How does a small protein grip a surface where oily side chains lie among charged ones? Burying the former sheds water favorably, but the latter need polar partners to replace the water they lose. The Gll1458 protein from Gloeobacterales poses this problem, along a strand and neighboring helices, to an 85-residue minibinder.

Target sequence: MQNWTCRPALRRPGECCVSDASAYAESEIVLPIRPNDYDYAAYLNNAVYVEFLEAGRMDWAERNRLDLFQSTFAPAVVRLELDYLRAFIRGRDPAMATVRTRLTELKLARLIFDQTLANAKGELCARAVVHVVMLNLEINKAVAASEALQRIRLPV

Starting binder: GEEYESALFLRFKKNGKIIGRRLVRVKDDGKPVLNYILDPNDPKDRKLIERAVRRAKEAYAKKNGIDPSKLTVDARPMLVRPRKN

Computed backbone of the complex, before any changes:
Amino acid sequence: MQNWTCRPALRRPGECCVSDASAYAESEIVLPIRPNDYDYAAYLNNAVYVEFLEAGRMDWAERNRLDLFQSTFAPAVVRLELDYLRAFIRGRDPAMATVRTRLTELKLARLIFDQTLANAKGELCARAVVHVVMLNLEINKAVAASEALQRIRLPV
Amino acid sequence: GEEYESALFLRFKKNGKIIGRRLVRVKDDGKPVLNYILDPNDPKDRKLIERAVRRAKEAYAKKNGIDPSKLTVDARPMLVRPRKN
């Protein structure tokens, strides 16, 4: 049944129906670390962490049935906070990482994610807070996050 | 659960620039591949990867009006959880 507290007569119908971030499932992926992903010192290249984080958010979107990368709305990372807590070292650590992704805040203009990387033993190796805005490419402007998510939701 | 499906994270490139990204789940004989990261150096796994990449590349190119011969694809195998019901 409809949620009458979330169905305003206004042109922004999804705003009052914005679920808190807990309405979206957490996601998890496991990625191999390739030989070329390590730097000269045999540490996972710190830029590769960012690539893994992106893959995690891609999976988060698919798990939540959102067409994040094929719509007229483009996600843009506007802030990345990344703590490097434990290295992935070639030869010491198995060449794999687990990325977990959770939407922690759904603000008017931003999606805020908490993401972690863990090694094969489950040890926390990195933590990130990622701020994403949704750009409407037709008008080159940021849009309300809840509106963008509603418009990119894939049919069941 | 603890079950994983095999997938690929794809990055589509044109003229050396990433222009698109997709996540695709890989099937073998119509069934999900489970709990296994595909190895591009294994001949059977490579065939599965190449088929999935070709299909995704053709679909991406068609949607975006791009000649598929102008695209290259970086594919990173991974494990994902089954889709949420």
């Amino acid at each position: 049944m409809q949620n009458w507290t979330c169905r305003p007569a206004l042109r922004r119908p999804g705003e009052c129906c914005v679920s808190d971030a807990s309405a979206y499932a957490e996601s998890e992926i496991v990625l191999p670390i390739r030989p070329n992903d390590y730097d000269y010192a045999a540490y996972l290249n710190n830029a590769v962490y960012v690539e893994f984080l992106e893959a995690g958010r891609m999976d988060w979107a698919e798990r939540n049935r959102l067409d994040l990368f094929q719509s007229t709305f483009a996600p843009a990372v506007v802030r990345l906070e990344l703590d490097y807590l434990r290295a992935f070292i070639r030869g010491r650590d198995p060449a794999m990482a687990t990325v977990r992704t959770r939407l922690t805040e759904l603000k008017l203009a931003r999606l805020i994610f908490d993401q972690t990387l863990a090694n094969a033993k489950g040890e926390l190796c990195a933590r990130a807070v990622v701020h994403v805005v949704m750009l409407n490419l037709e008008i080159n402007k940021a849009v309300a996050a809840s509106e963008a998510l509603q418009r990119i939701r894939l049919p069941v | 659960g603890e079950e994983y499906e095999s997938a690929l994270f794809l990055r589509f490139k044109k003229n050396g620039k990433i222009i698109g990204r997709r996540l695709v789940r890989v099937k073998d004989d119509g069934k999900p591949v489970l709990n296994y990261i595909l190895d591009p150096n294994d001949p059977k796994d490579r065939k599965l990867i190449e088929r999935a990449v070709r299909r995704a590349k053709e679909a991406y190119a068609k949607k975006n009006g791009i000649d598929p011969s102008k695209l290259t694809v970086d594919a990173r195998p991974m494990l994902v959880r089954p889709r949420k019901n």

All structures and outcomes here come from a predictive model, and real binding may differ. Each mutant is compared with the parent, the best design so far. Changed residues are the binder's, and the partners they touch are the target's.

## Mutant 1

What do Tyr4Arg, Ile37Met and Ala75Val do? Tyr4 hydrogen-bonds to Glu28 and rests against Val30, Ile37 touches Pro32, and Ala75's backbone bonds to Arg34.

Prediction: Binding is improved, and this becomes the parent. Arg4 forms a salt bridge with Glu28, Met37 spreads across Val30, Leu31 and Pro32, and Val75 keeps the backbone bond. Charge pairing and wider nonpolar coverage may both help.

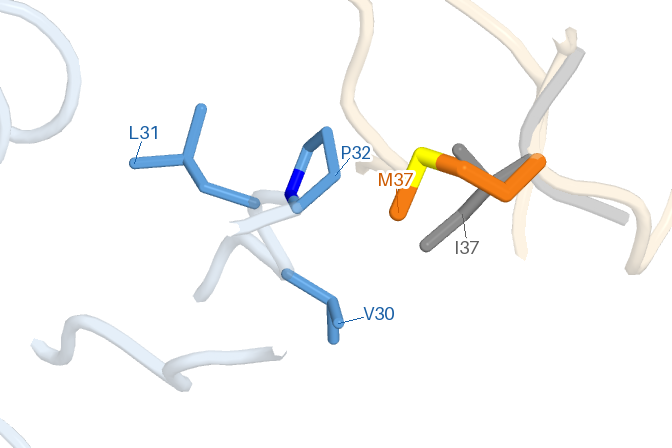
Ile37Met beside Val30, Leu31 and Pro32, with the old side chain gray, the new one orange and target residues blue. Only one of the repeated predictions is pictured each time, with dashes for its possible hydrogen bonds; the text follows the consensus of the predictions, so the two can differ.

## Mutant 2

Leu23 lies against Asp59, while Pro77 grazes Leu31, Pro32 and Arg34. What follows from Leu23Arg and Pro77Asp?

Prediction: Binding is greatly reduced, although Arg23 pairs with Asp59 and Glu62, and Asp77 with Arg34. The binder's Val75 loses its backbone bond to Arg34, so the new pairs may come at the expense of strand fit.

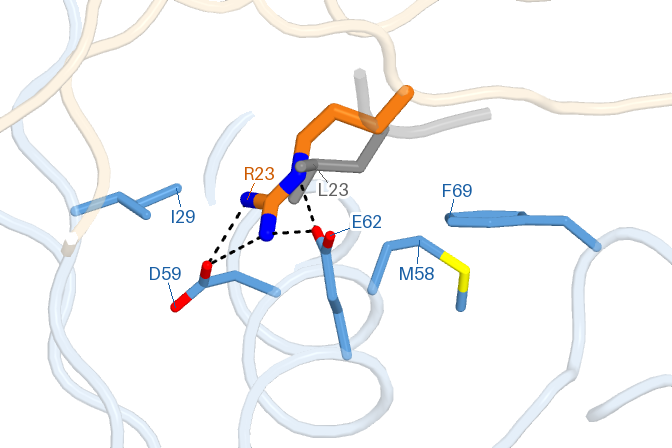
Leu23Arg near Met58, Asp59, Glu62 and Phe69.

## Mutant 3

How about Leu23Tyr with Arg81Gln? Leu23 touches Asp59, and Arg81 pairs with Glu28 but sits near Arg63.

Prediction: Improved binding makes this the parent. Tyr23 hydrogen-bonds to Asp59 and contacts Glu62 and Phe69, while Gln81 bonds to Arg63 and the Glu28 backbone. The ring's broader reach and the relief of repulsion are both plausible causes.

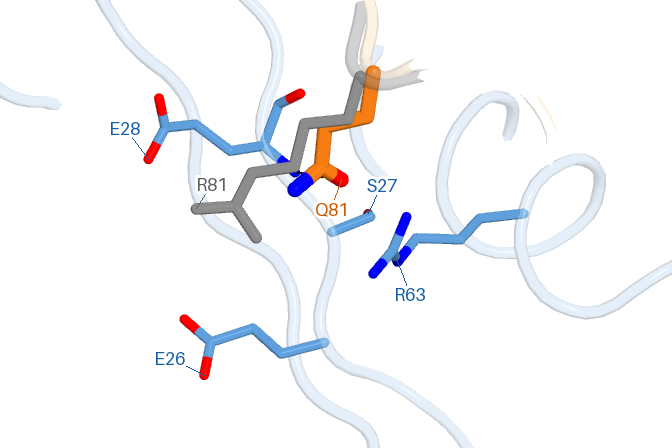
Arg81Gln near Glu28 and Arg63.

## Mutant 4

Arg4 pairs with Glu28, and Met78 nestles against Ile29 and Leu31. What happens with Arg4Leu and Met78Glu?

Prediction: Binding is sharply reduced, and the model cannot place the binder reliably. Leucine cannot form the salt bridge, and glutamate probably pays heavily to sit among hydrocarbon side chains.

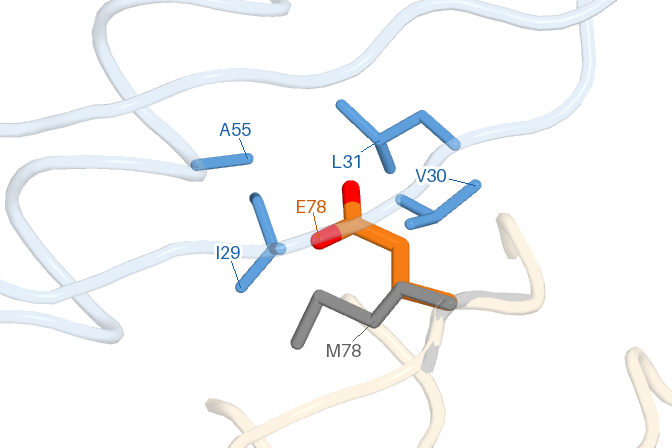
Met78Glu, overlaid on the parent's pose, near Ile29, Val30 and Leu31.

## Mutant 5

What of Arg4Phe, Arg21Tyr and Tyr23Asn? The arginines pair with Glu28 and Glu54 respectively, and Tyr23 spans Asp59, Glu62 and Phe69.

Prediction: Binding is reduced. Phe4 leans on Glu28, Tyr21 bonds to Glu54 and reaches Met58 and Phe69, and Asn23 bonds only to Glu62. The added packing apparently fails to repay the lost charge pairs and tyrosine contacts.

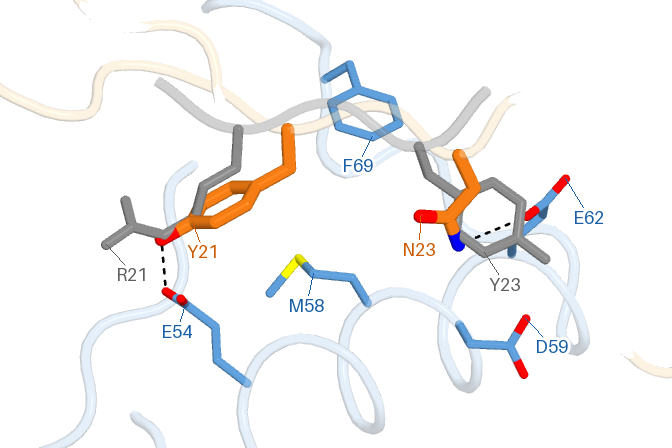
Tyr23Asn and Arg21Tyr near Glu54, Met58, Asp59, Glu62 and Phe69.

## Mutant 6

Arg21 forms a salt bridge with Glu54, as Arg25 does with Glu62. How do Arg21Phe and Arg25Glu fare?

Prediction: The mutant shows much reduced binding. Phe21 contacts Glu54 and Met58 without balancing any charge, and Glu25 faces Glu62, likely turning attraction into repulsion.

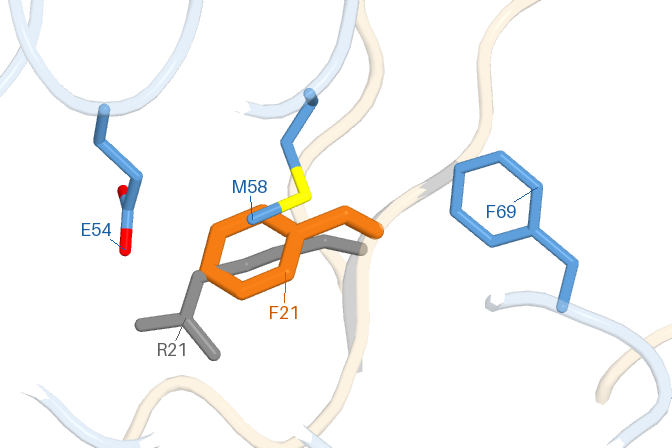
Arg21Phe near Glu54, Met58 and Phe69.

## Mutant 7

What comes of Arg4His and Arg83Pro, whose original side chains pair with Glu28 and Glu62 respectively?

Prediction: Binding is reduced. His4 hydrogen-bonds to Glu28, but Pro83 finds no lasting partner. Histidine is mostly neutral, so both changes probably weaken attraction to the acidic surface.

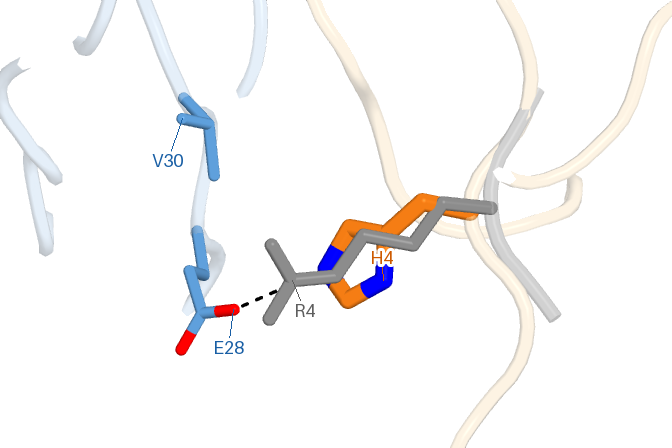
Arg4His near Glu28 and Val30.

## Mutant 8

Arg22 rests against Phe69, and Pro82 brushes Arg63. Where do Arg22Lys and Pro82Lys lead?

Prediction: They lead to strongly reduced binding. The lysines make much the same contacts, leaving the drop unexplained. Losing proline's rigidity is one possibility.

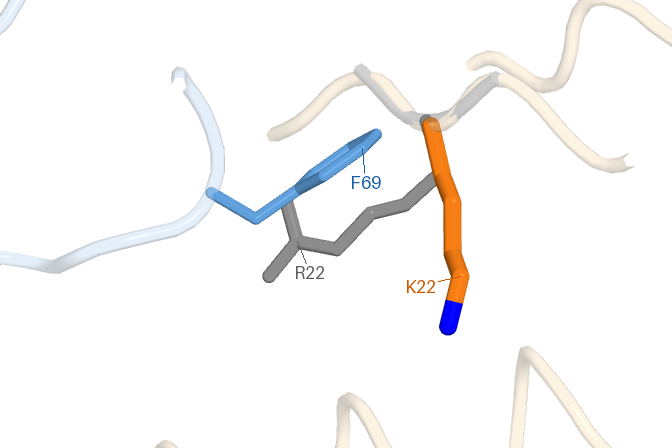
Arg22Lys beside Phe69.

## Mutant 9

What is the effect of Arg4His, Arg11Pro and Tyr23His? Arg4 pairs with Glu28, Arg11 pairs with Glu51, and Tyr23 bonds to Asp59 while touching Glu62 and Phe69.

Prediction: Binding is greatly reduced. His4 bonds to Glu28, His23 merely touches Met58 and Asp59, and Pro11 has no stable contact. Lacking a backbone NH, proline may also disrupt the binder's first strand.

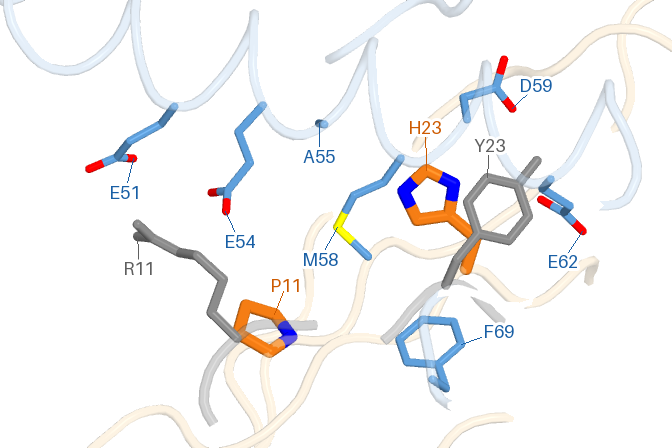
Tyr23His and Arg11Pro near Glu51, Glu54, Met58, Asp59 and Phe69.

## Mutant 10

Arg25 pairs with Glu62, and Pro82 skims Arg63. Arg76 pairs with Asp37 and Glu51 and lies against Leu31, Phe52 and the like-charged Arg34. What do Arg25Tyr, Arg76Tyr and Pro82Asp bring?

Prediction: Binding is severely reduced, with no trustworthy arrangement of the complex. Lost charge pairing, an ill-fitting ring or a looser loop could each be responsible.

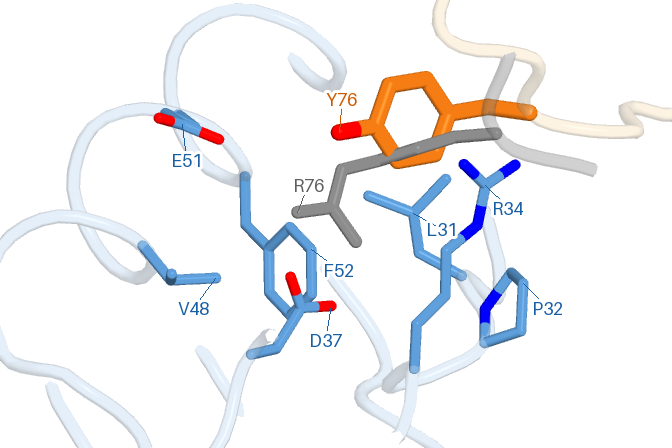
Arg76Tyr near Leu31, Arg34, Asp37, Glu51 and Phe52.

## Mutant 11

What about Arg22Trp, Tyr23His and Met37Trp? Arg22 touches Phe69, Tyr23 covers Asp59, Glu62 and Phe69, and Met37 covers Val30, Leu31 and Pro32.

Prediction: A large reduction in binding results. Trp22 stays on Phe69, His23 bonds to Glu62 but misses Phe69, and Trp37 trades Val30 for Met96. Losing the tyrosine's reach may matter, as may tryptophan's bulk.

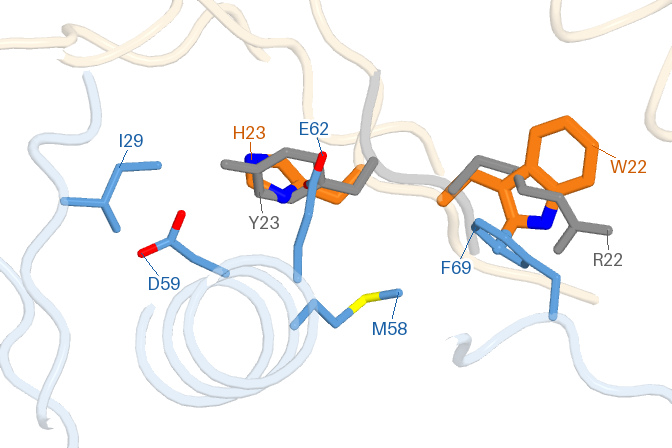
Tyr23His and Arg22Trp near Asp59, Glu62 and Phe69.

## Mutant 12

Arg76 pairs with Asp37 and Glu51 while touching Leu31, Phe52 and Arg34, and Leu79 bonds backbone to backbone with Val30. What do Arg76Gln and Leu79Val do?

Prediction: Binding is improved, and the mutant becomes the parent. Gln76 touches Leu31 and bonds to the Pro32 backbone, while Val79 keeps the Val30 bond. The binder's Arg11 moves away from Arg34 and switches its salt bridge from Glu51 to Glu54, and the binder's Glu2 pairs with Arg63. Less positive charge near Arg34 may help, as may valine's preference for strands.

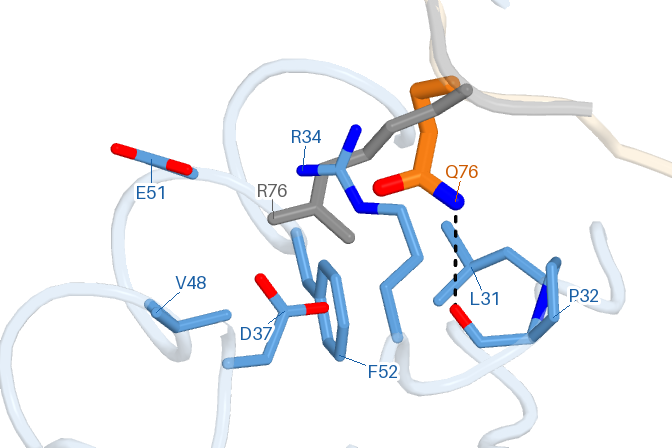
Arg76Gln near Leu31, Pro32, Arg34, Asp37 and Glu51.

## Mutant 13

Phe9 lies across Glu54, Ala55 and Met58, and Arg25 pairs with Glu62. How does the binder respond to Phe9Leu and Arg25Tyr?

Prediction: Its binding is greatly reduced. Leu9 keeps Ala55 and Met58 but loses Glu54, and Tyr25 hydrogen-bonds to Glu62. Thinner helix coverage and the missing salt bridge are likely costs.

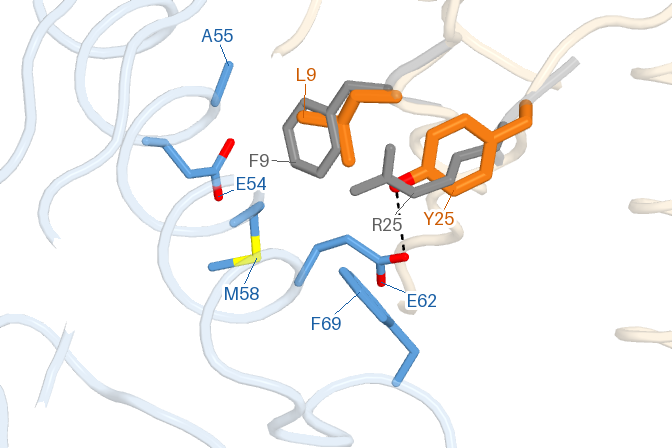
Phe9Leu and Arg25Tyr near Glu54, Ala55, Met58 and Glu62.

## Mutant 14

What happens with Arg4Glu and Lys63Phe? Arg4 pairs with Glu28, and the binder's Lys63 hydrogen-bonds to the Phe69 backbone.

Prediction: Binding is heavily reduced, and the binder's placement becomes uncertain. Glu4 would presumably repel Glu28, and phenylalanine's side chain cannot donate a hydrogen bond.

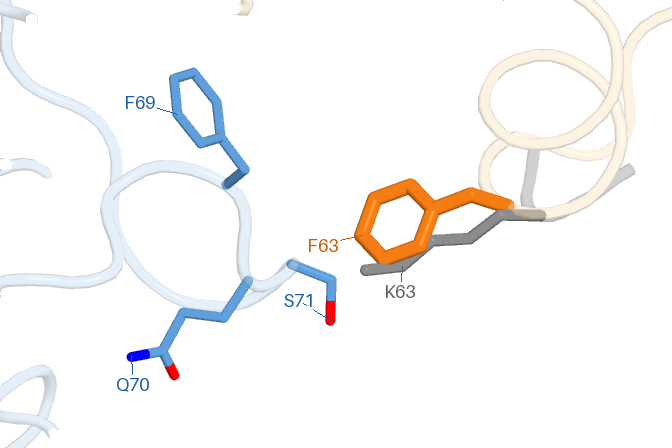
Lys63Phe, overlaid on the parent's pose, near Phe69, Gln70 and Ser71.

## Mutant 15

Tyr23 bonds to Asp59 beside Glu62 and Phe69, and Asp74 pairs with Arg34. What follows from Tyr23Asp and Asp74Glu?

Prediction: Much reduced binding follows, with no dependable pose. Asp23 would put an acid among acids, a likelier cause than lengthening residue 74, though neither change is tested alone.

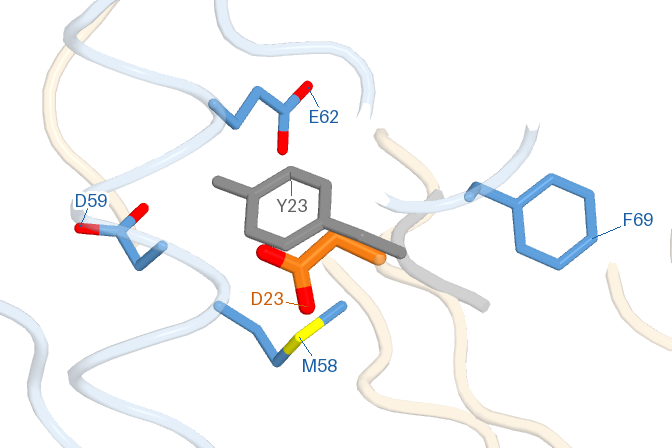
Tyr23Asp near Met58, Asp59, Glu62 and Phe69.

## Mutant 16

How do Glu2Ile, Arg11Lys and Gln76Gly fare? Glu2 pairs with Arg63, Arg11 engages Glu54 and the Glu51 backbone, and Gln76 meets Leu31 and the Pro32 backbone.

Prediction: Binding is greatly reduced, and no credible complex emerges. Isoleucine removes a charge, lysine offers fewer hydrogen-bond donors, and glycine may loosen the strand, so the cause could be shared.

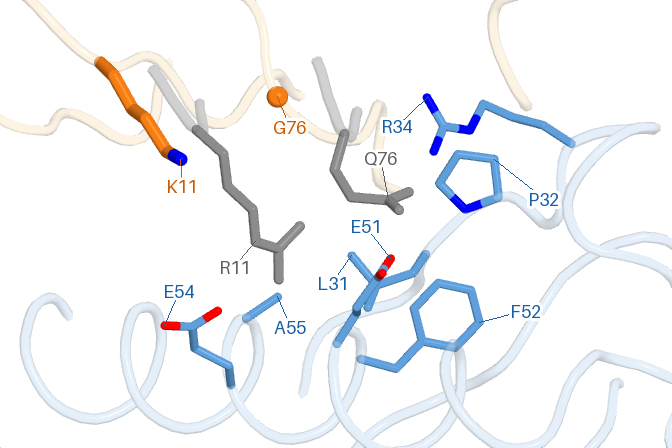
Gln76Gly and Arg11Lys near Leu31, Pro32, Glu51 and Glu54.

## What the target wants

Mutant 12 is the best overall, with a confidently modelled interface and predicted binding far above the starting design's. It carries Tyr4Arg, Leu23Tyr, Ile37Met, Ala75Val, Arg76Gln, Leu79Val and Arg81Gln.

Final binder: GEERESALFLRFKKNGKIIGRRYVRVKDDGKPVLNYMLDPNDPKDRKLIERAVRRAKEAYAKKNGIDPSKLTVDVQPMVVQPRKN

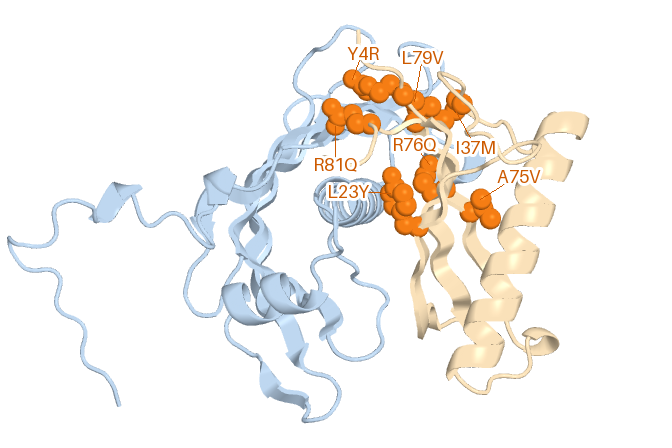
The final complex, with the target pale blue, the binder pale orange and side chains that differ from the start as orange spheres.

Because changes always come in groups, each position's role is inferred. The predictions favor a binder strand that bonds backbone to backbone with the target's Val30 through Val79. Around it, the binder's nonpolar Met37, Met78 and Val80 cover the target's Ile29 to Pro32, and its Phe9 covers Ala55 and Met58.

They also favor binder arginines facing the target's acids: position 4 for Glu28, 11 and 21 for Glu54, and 25 and 83 for Glu62. Position 23 suits tyrosine, which both bonds to Asp59 and reaches Phe69. Near the target's Arg34 and Arg63, the binder does best with neutral glutamines at 76 and 81 and acids at 74 and 2.

The predictions disfavor acids facing acids, charge at the binder's position 78, proline or glycine introduced into its strands, and replacing its prolines at 77 and 82. Extra salt bridges alone do not guarantee better predicted binding.